# Fitting an antibody Fv to a DUF6894 domain

The site on this DUF6894 domain-containing protein from Rubellimicrobium poses a problem of mixed chemistry. Hydrophobic side chains from a strand, a helix and a loop gather in one patch, bordered by mostly acidic groups and exposed backbone. A binder has to cover the oily surface without leaving those polar groups stranded.

Target sequence: MPRYFFNIEGGPYAESADGTDLKGPEEARAAAVTLAGEMLKGIDGQFWGEPEWRLHVTDQQGATACTLPITGTMGGA

Starting Fv: VH: EVQLLESGGGLVQPGGSLRLSCAASGFAFSLFPMNWVRQAPGKGLEWVSSISASGSSTYYADSLKGRFTISRDNSKNTLYLQMNSLRAEDTAVYYCARELFGVLDIWGQGTLVTVSS VL: QSVLTQPPSASGTPGQRVTISCTGTSSILGDGKYVSWYQQLPGTAPKLLIYGNRHRYSGVPNRFSGSKSGTSASLAISGLRSEDFADYYCGTYDSSSRSTVFGGGTRLEIK

Co-folded model of the target and the binder:
Amino acid sequence: MPRYFFNIEGGPYAESADGTDLKGPEEARAAAVTLAGEMLKGIDGQFWGEPEWRLHVTDQQGATACTLPITGTMGGA
Amino acid sequence: EVQLLESGGGLVQPGGSLRLSCAASGFAFSLFPMNWVRQAPGKGLEWVSSISASGSSTYYADSLKGRFTISRDNSKNTLYLQMNSLRAEDTAVYYCARELFGVLDIWGQGTLVTVSS
Amino acid sequence: QSVLTQPPSASGTPGQRVTISCTGTSSILGDGKYVSWYQQLPGTAPKLLIYGNRHRYSGVPNRFSGSKSGTSASLAISGLRSEDFADYYCGTYDSSSRSTVFGGGTRLEIK
Repeated sequence: MPRYFFNIEGGPYAESADGTDLKGPEEARAAAVTLAGEMLKGIDGQFWGEPEWRLHVTDQQGATACTLPITGTMGGA
Repeated sequence: EVQLLESGGGLVQPGGSLRLSCAASGFAFSLFPMNWVRQAPGKGLEWVSSISASGSSTYYADSLKGRFTISRDNSKNTLYLQMNSLRAEDTAVYYCARELFGVLDIWGQGTLVTVSS
Repeated sequence: QSVLTQPPSASGTPGQRVTISCTGTSSILGDGKYVSWYQQLPGTAPKLLIYGNRHRYSGVPNRFSGSKSGTSASLAISGLRSEDFADYYCGTYDSSSRSTVFGGGTRLEIK
């Protein structure tokens, strides 16, 4: 079963050294969305005005399976 | 809602064994590394063990000297800690905790293990 | 014998500000390392308060703040309230051992 590694770039999280066994790239993309959702639930409003974060997913060969950039833009009044 | 519930604690004699369980609900358990953390009465937090999301990698505090085994069953959303050759210094409340990118963001309420004659 | 050193106690009066320190070596808390802070109210499980040196976890009041400079981290609590009576732990992830390292804890008393 393929293994995928989930890392946050530009954000305040430790590098992950272990991976997750998933069926393929579709499941890896779904997992990325799930993990990003858990991160966003933990933020208390400090998200706005921060630099872009990226959830970067690689396979065992180091090839990128997906990148999920996460940013917010405050609107006018 | 996201919950972790430990069970399996109790009174055991030195040299005995116990198996702790942690039932997870409200989140995709199989995507998260999991941890056991213990706290002896009146003392601070001590990391015990961790296991990767898939269960393929396990890690232990050096103080355990191979007496504990962490495992998980992702089909049952359950984390386990098998504790063997128990000693008085293992007396503690044992917490399970979810790991999100190196941070322990969700904790259970703990289960008390007492090792005493 | 924690590799992260915290004062064993701290105190303040209602409405004041208190800081709790957490220091470690460069390998544990130096550049590229992130500190988290956990609050443990009497008789309860720990709860995440601060992650990533300065970010409040969801639901945490903004009177709690965190910072880190070099190998020293600090939790600040302003506008102290009686419900802030708790033990506070710093922690950091050690990627080489895949473990969480905790400080010894600081008991905050509100006088």

All structures and outcomes here are unverified predictions from a structural model. Each candidate was built on, and compared with, the best design so far, called the template. Numbering is sequential along each chain, and residues not labelled heavy-chain or light-chain belong to the target.

## Heavy-chain Phe101→Met and Gly102→Trp

Heavy-chain Phe101 lay among the target's Phe6, Ile8, Tyr13, Leu35, Met39 and Leu55, while heavy-chain Gly102 grazed Ala14. The doubly substituted form was predicted to grip far less tightly. Methionine reached only Ile8, Tyr13 and Met39, and a backbone hydrogen bond to Ala14 disappeared. Tryptophan spread along Ala14 to Ala17, apparently a poor trade for the ring's hold on the patch.

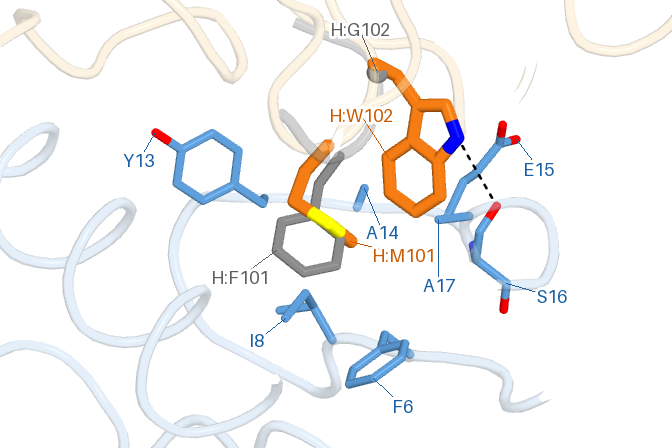
Heavy-chain Phe101→Met and Gly102→Trp near Phe6, Ile8, Tyr13 and Ala14, with old side chains gray, new ones orange and target residues blue. Dashes in these pictures mark polar contacts in a single prediction; the text counts only contacts that most of the models share.

## Heavy-chain Ser30→Asp, Arg98→Leu and Leu100→Lys

Heavy-chain Ser30 brushed Thr20, heavy-chain Arg98 formed a salt bridge with Glu38, and heavy-chain Leu100 rested on Glu38 and Met39. Predicted binding after these substitutions fell sharply, and the Fv could not be placed reliably. Removing an ion pair and bringing charge to a hydrophobic patch were both plausible causes.

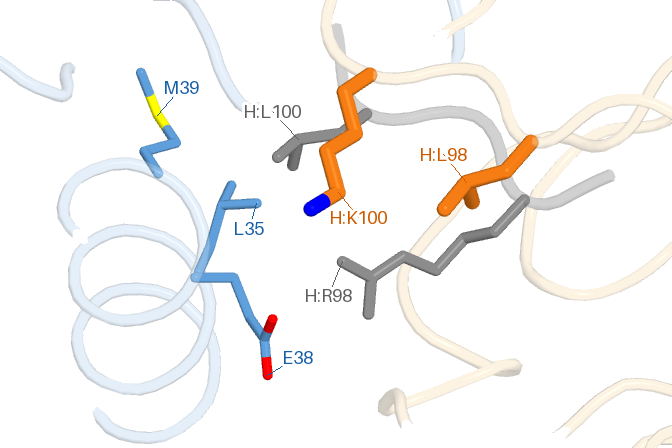
Heavy-chain Arg98→Leu and Leu100→Lys beside Leu35, Glu38 and Met39.

## Heavy-chain Ser54→Asn, light-chain Tyr34→Phe and Ser95→Ile

Heavy-chain Ser54 touched Asp21, light-chain Tyr34 lay against Pro12 and Tyr13, and light-chain Ser95 skimmed Glu15. By the model's reckoning, this variant was about as good as the template. Asparagine hydrogen-bonded to Asp21 and isoleucine met Glu15 and Ala17. Phenylalanine kept the tyrosine's packing, suggesting that the hydroxyl was dispensable.

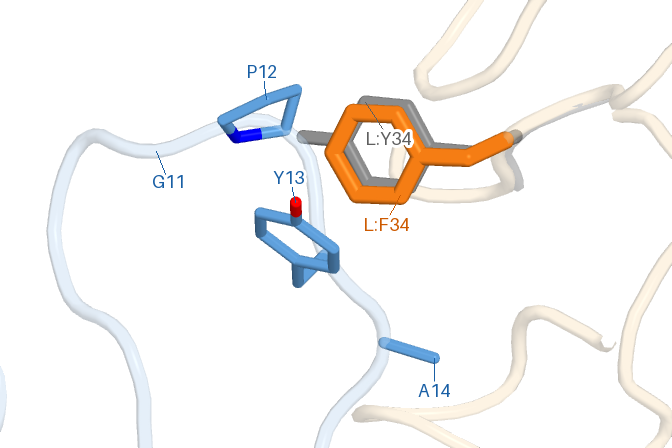
Light-chain Tyr34→Phe beside Pro12 and Tyr13.

## Heavy-chain Ser56→Asp

This CDR-H2 serine hydrogen-bonded to the target's Arg3. The aspartate form was predicted to grip more tightly and became the template. The hydrogen bond had become a salt bridge, and pairing with the arginine's charge presumably outweighed repulsion from nearby Asp21.

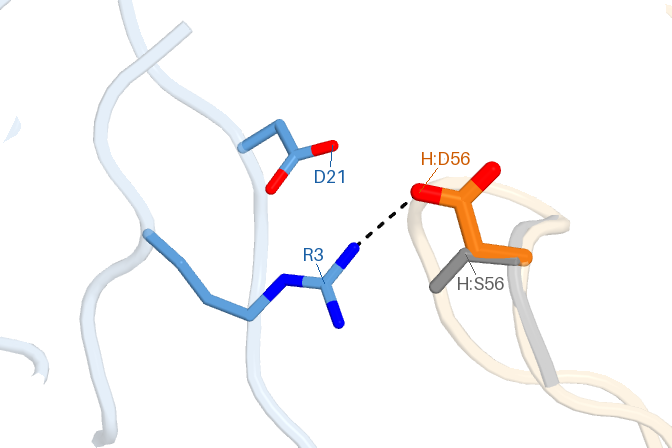
Heavy-chain Ser56→Asp with Arg3 and Asp21.

## Heavy-chain Leu31→Tyr

This CDR-H1 leucine sat on the target helix at Ala31 and Thr34. With tyrosine there, modelled binding was greatly reduced. The ring added Leu22, but heavy-chain Asp56 lost its bridge to Arg3 and light-chain Tyr93 left Ala14. The extra bulk may have shifted the Fv on its site.

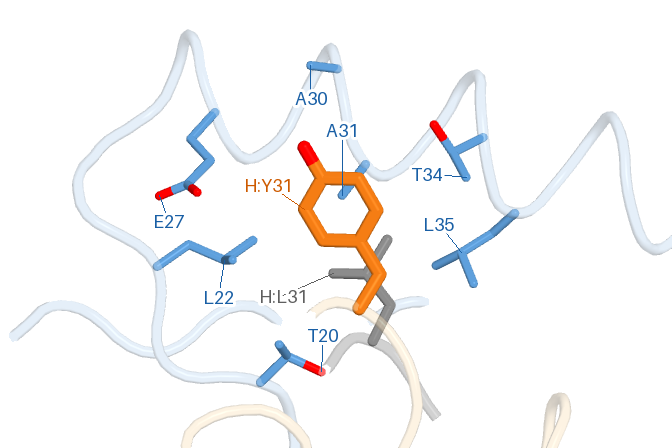
Heavy-chain Leu31→Tyr near Leu22, Ala31 and Thr34.

## Heavy-chain Phe27→Asn and Asp56→Asn, light-chain Tyr51→Leu

Heavy-chain Phe27 grazed Glu38, heavy-chain Asp56 paired with Arg3, and the framework residue light-chain Tyr51 met Tyr13 and Ile43. The model rated this variant level with the template. Heavy-chain Asn27 made no lasting contact, and the leucine kept only Tyr13. Heavy-chain Asn56 hydrogen-bonded to Asp21, which, with the repulsion gone, may have offset the lost salt bridge.

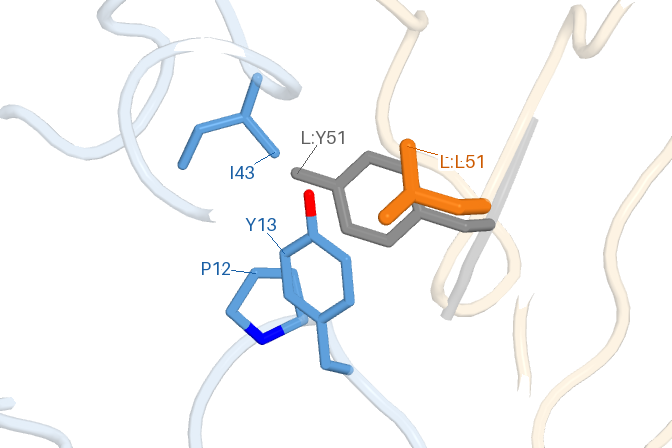
Light-chain Tyr51→Leu near Pro12, Tyr13 and Ile43.

## Heavy-chain Asp56→Gln and Ser57→Thr

Heavy-chain Asp56 was bridged to Arg3, and heavy-chain Ser57 only brushed Asp18. The new form was expected to hold the target much less tightly. Both replacements made merely glancing contacts. Unlike asparagine, glutamine found no hydrogen bond to replace the bridge, a likely cost, although the threonine may have contributed.

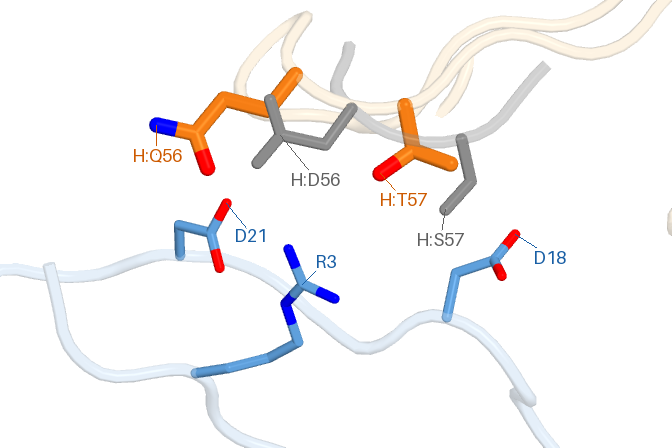
Heavy-chain Asp56→Gln and Ser57→Thr near Arg3, Asp18 and Asp21.

## Heavy-chain Ser54→Glu and Leu100→Phe

Heavy-chain Ser54 rested against Asp21, and heavy-chain Leu100 against Glu38 and Met39. Predicted binding improved, and both substitutions entered the template. Phenylalanine kept the helix contacts and extended to Ile8 and Tyr13, covering more of the hydrophobic patch. Glutamate hydrogen-bonded to the backbone of Asp21 despite their like charges. Either could have supplied the gain.

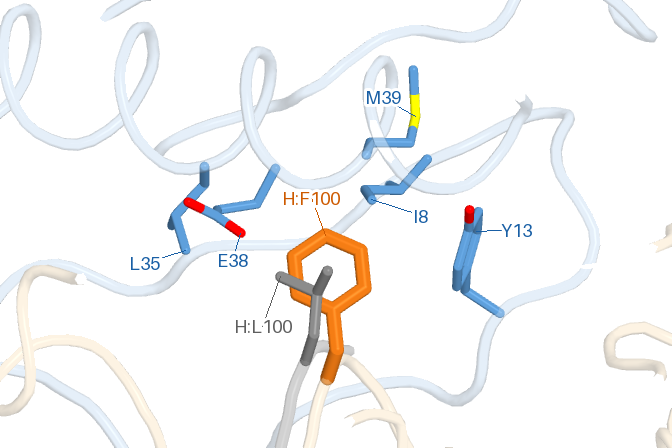
Heavy-chain Leu100→Phe among Ile8, Tyr13, Glu38 and Met39.

## Light-chain Ser97→Glu

This CDR-L3 serine had no persistent contact with the target. By the model's reckoning, the glutamate variant bound as well as the template. It too stayed clear of the target, so its charge probably had little to act on.

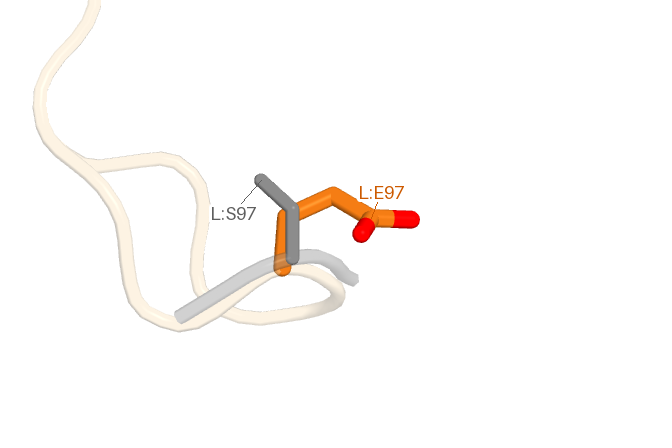
Light-chain Ser97→Glu, with no target residue close enough to draw.

## Light-chain Tyr34→His and Gly52→Leu

Light-chain Tyr34 covered Pro12 and Tyr13, and light-chain Gly52 lay just within reach of Pro12. This form was predicted to grip far more weakly, and no dependable binding pose emerged. A more polar ring might have packed poorly, or leucine might have crowded the target loop.

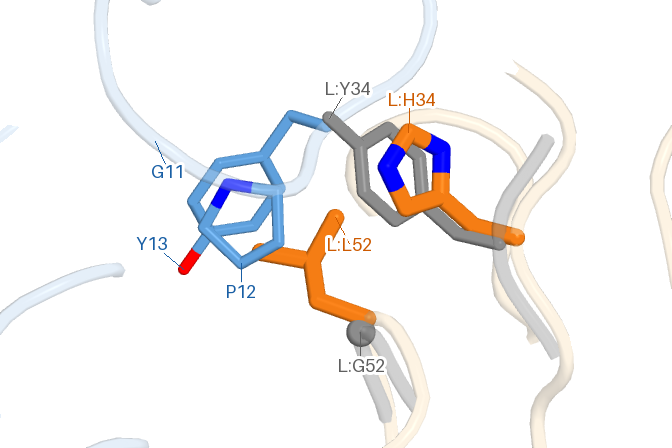
Light-chain Tyr34→His and Gly52→Leu, overlaid on the template's pose, near Gly11, Pro12 and Tyr13.

## Light-chain Asp31→Glu, His55→Tyr and Tyr57→Phe

Light-chain Asp31 made no regular contact, light-chain His55 touched Pro12 and Trp53, and light-chain Tyr57 lay on Gly42. Computed binding rose, and all three substitutions were carried forward. The new tyrosine kept the histidine's partners, added Ile43 and Glu50, and hydrogen-bonded to the latter. Nearby, light-chain Tyr51 gained a hydrogen bond to the Ile43 backbone, and light-chain Ser58 one to Asp44. Contacts at the other two substituted positions were unchanged, making the new tyrosine the likeliest contributor, though it was never tested alone.

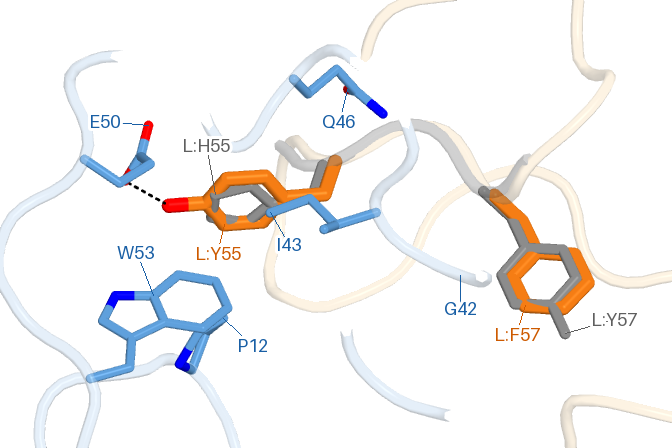
Light-chain His55→Tyr and Tyr57→Phe near Pro12, Gly42, Ile43, Glu50 and Trp53.

## Light-chain Tyr34→Arg

This CDR-L1 tyrosine still lay against Pro12 and Tyr13. The model judged the arginine variant a weaker binder than the template. Arginine kept both contacts and even hydrogen-bonded to the Gly11 backbone, so the contacts alone did not explain the loss. A flat hydrophobic ring probably suited those cyclic side chains better than a flexible, charged one.

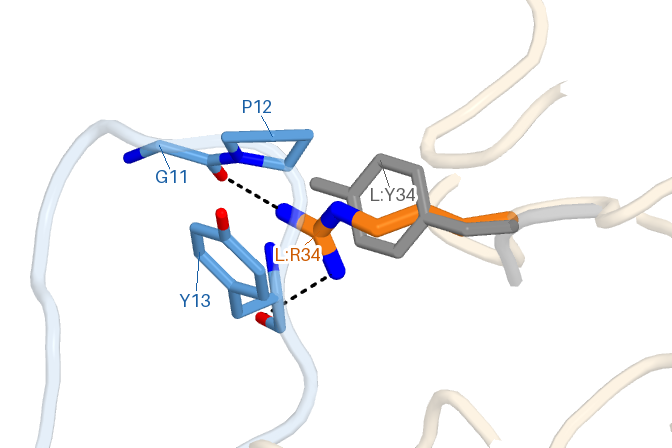
Light-chain Tyr34→Arg beside Gly11, Pro12 and Tyr13.

## Heavy-chain Phe101→Val

This CDR-H3 ring now contacted Phe6, Asn7, Ile8, Tyr13 and Ser16, with its backbone hydrogen-bonded to Ala14. The valine form was predicted to grip much less tightly. Only Ile8 and Tyr13 remained in contact, and the hydrogen bond was gone. As with methionine, hydrophobicity without the ring's size and shape seemed insufficient.

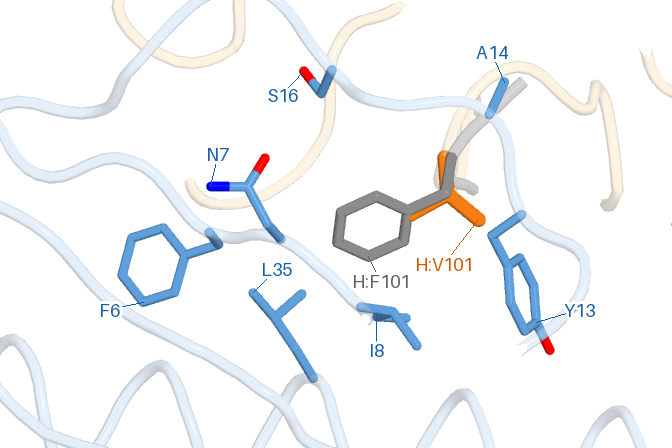
Heavy-chain Phe101→Val among Phe6, Asn7, Ile8, Tyr13 and Ala14.

## Light-chain Arg56→Gln

This CDR-L2 arginine leaned on Gln46 and made a backbone hydrogen bond to it. Modelled binding was essentially unchanged by the substitution. Glutamine preserved both interactions, which suggested that the positive charge contributed little.

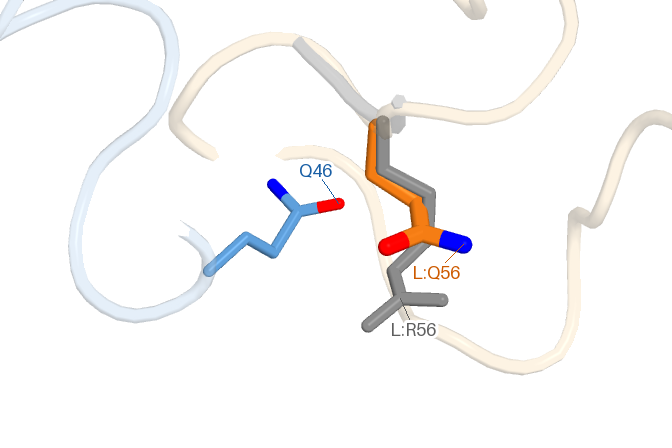
Light-chain Arg56→Gln beside Gln46.

## Heavy-chain Gly102→Gln

This glycine only grazed Ala14. By the model's reckoning, the glutamine variant was a weaker binder than the template. Its side chain skimmed Ala14, Glu15 and Ser16, while neighbouring heavy-chain Phe101 lost both Ser16 and its backbone bond to Ala14. That bond had also vanished in the tryptophan candidate, so glycine may let the two loops approach closely.

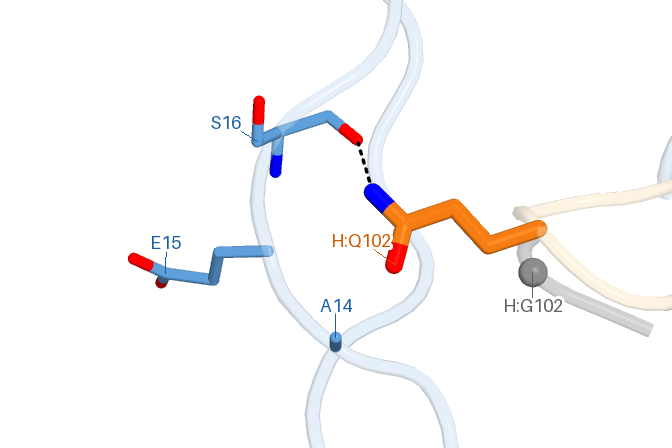
Heavy-chain Gly102→Gln near Ala14, Glu15 and Ser16.

## Heavy-chain Asp56→Ser and Phe100→Leu, light-chain Tyr34→Leu

Heavy-chain Asp56 paired with Arg3, heavy-chain Phe100 spanned Ile8, Tyr13, Glu38 and Met39, and light-chain Tyr34 covered Pro12 and Tyr13. This form, with two starting residues restored, was predicted to hold far less tightly. The heavy-chain leucine lost Ile8 and the light-chain leucine lost Pro12. Serine only hydrogen-bonded to Arg3, while heavy-chain Glu54 took over the salt bridge and gave up its bond to Asp21. The losses probably added up.

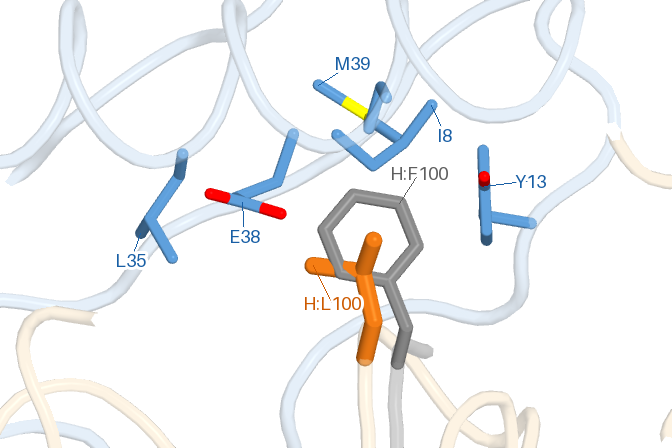
Heavy-chain Phe100→Leu among Ile8, Tyr13, Glu38 and Met39.

## Light-chain Arg56→Gly

The template's arginine met Gln46 through packing and a backbone hydrogen bond. Predicted binding with glycine stayed about the same. The packing vanished but the hydrogen bond survived, so this position apparently worked through its main chain.

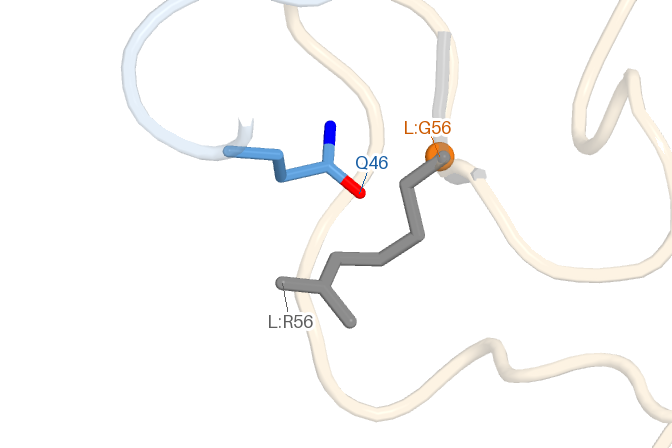
Light-chain Arg56→Gly beside Gln46.

## What the target wants from a binder

The best design carried heavy-chain Ser54→Glu, Ser56→Asp and Leu100→Phe with light-chain Asp31→Glu, His55→Tyr and Tyr57→Phe. It was predicted to bind far better than the starting Fv, through a confidently modelled interface.

Final Fv: VH: EVQLLESGGGLVQPGGSLRLSCAASGFAFSLFPMNWVRQAPGKGLEWVSSISAEGDSTYYADSLKGRFTISRDNSKNTLYLQMNSLRAEDTAVYYCAREFFGVLDIWGQGTLVTVSS VL: QSVLTQPPSASGTPGQRVTISCTGTSSILGEGKYVSWYQQLPGTAPKLLIYGNRYRFSGVPNRFSGSKSGTSASLAISGLRSEDFADYYCGTYDSSSRSTVFGGGTRLEIK

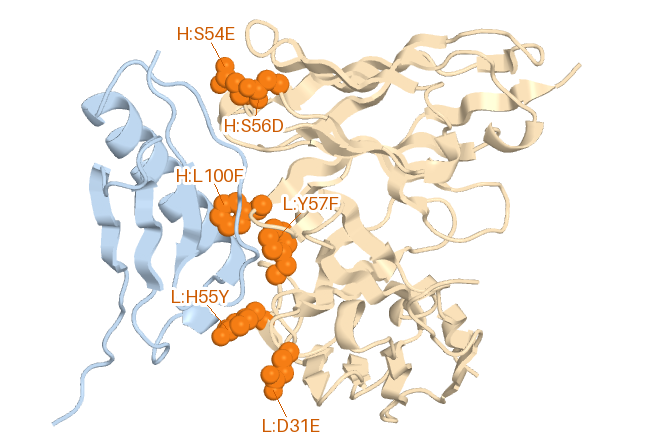
The final complex, with the target pale blue, the binder pale orange and side chains that differ from the start as orange spheres.

The predictions favored an aromatic core. Heavy-chain Phe101 anchored the Fv at Phe6, Ile8 and Tyr13, best followed by glycine, while heavy-chain Phe100 linked that patch to the helix. On the light chain, they favored tyrosine or phenylalanine at position 34 against Pro12 and Tyr13 and, less certainly, tyrosine at 55 reaching Ile43, Glu50 and Trp53.

Around the rim, the favored design matched charges: heavy-chain Asp56 with Arg3, heavy-chain Arg98 with Glu38, light-chain Arg54 with Glu50 and light-chain Arg98 with Asp18. Only the first was probed alone, and asparagine was tolerated there alongside other substitutions. Light-chain positions 56 and 97 accepted change without predicted gain.

The model disfavored shrinking heavy-chain Phe101, enlarging heavy-chain Leu31 or Gly102, and replacing the ring of light-chain Tyr34 with arginine. Extra contacts did not guarantee better predicted binding, especially where they came at the expense of existing ones.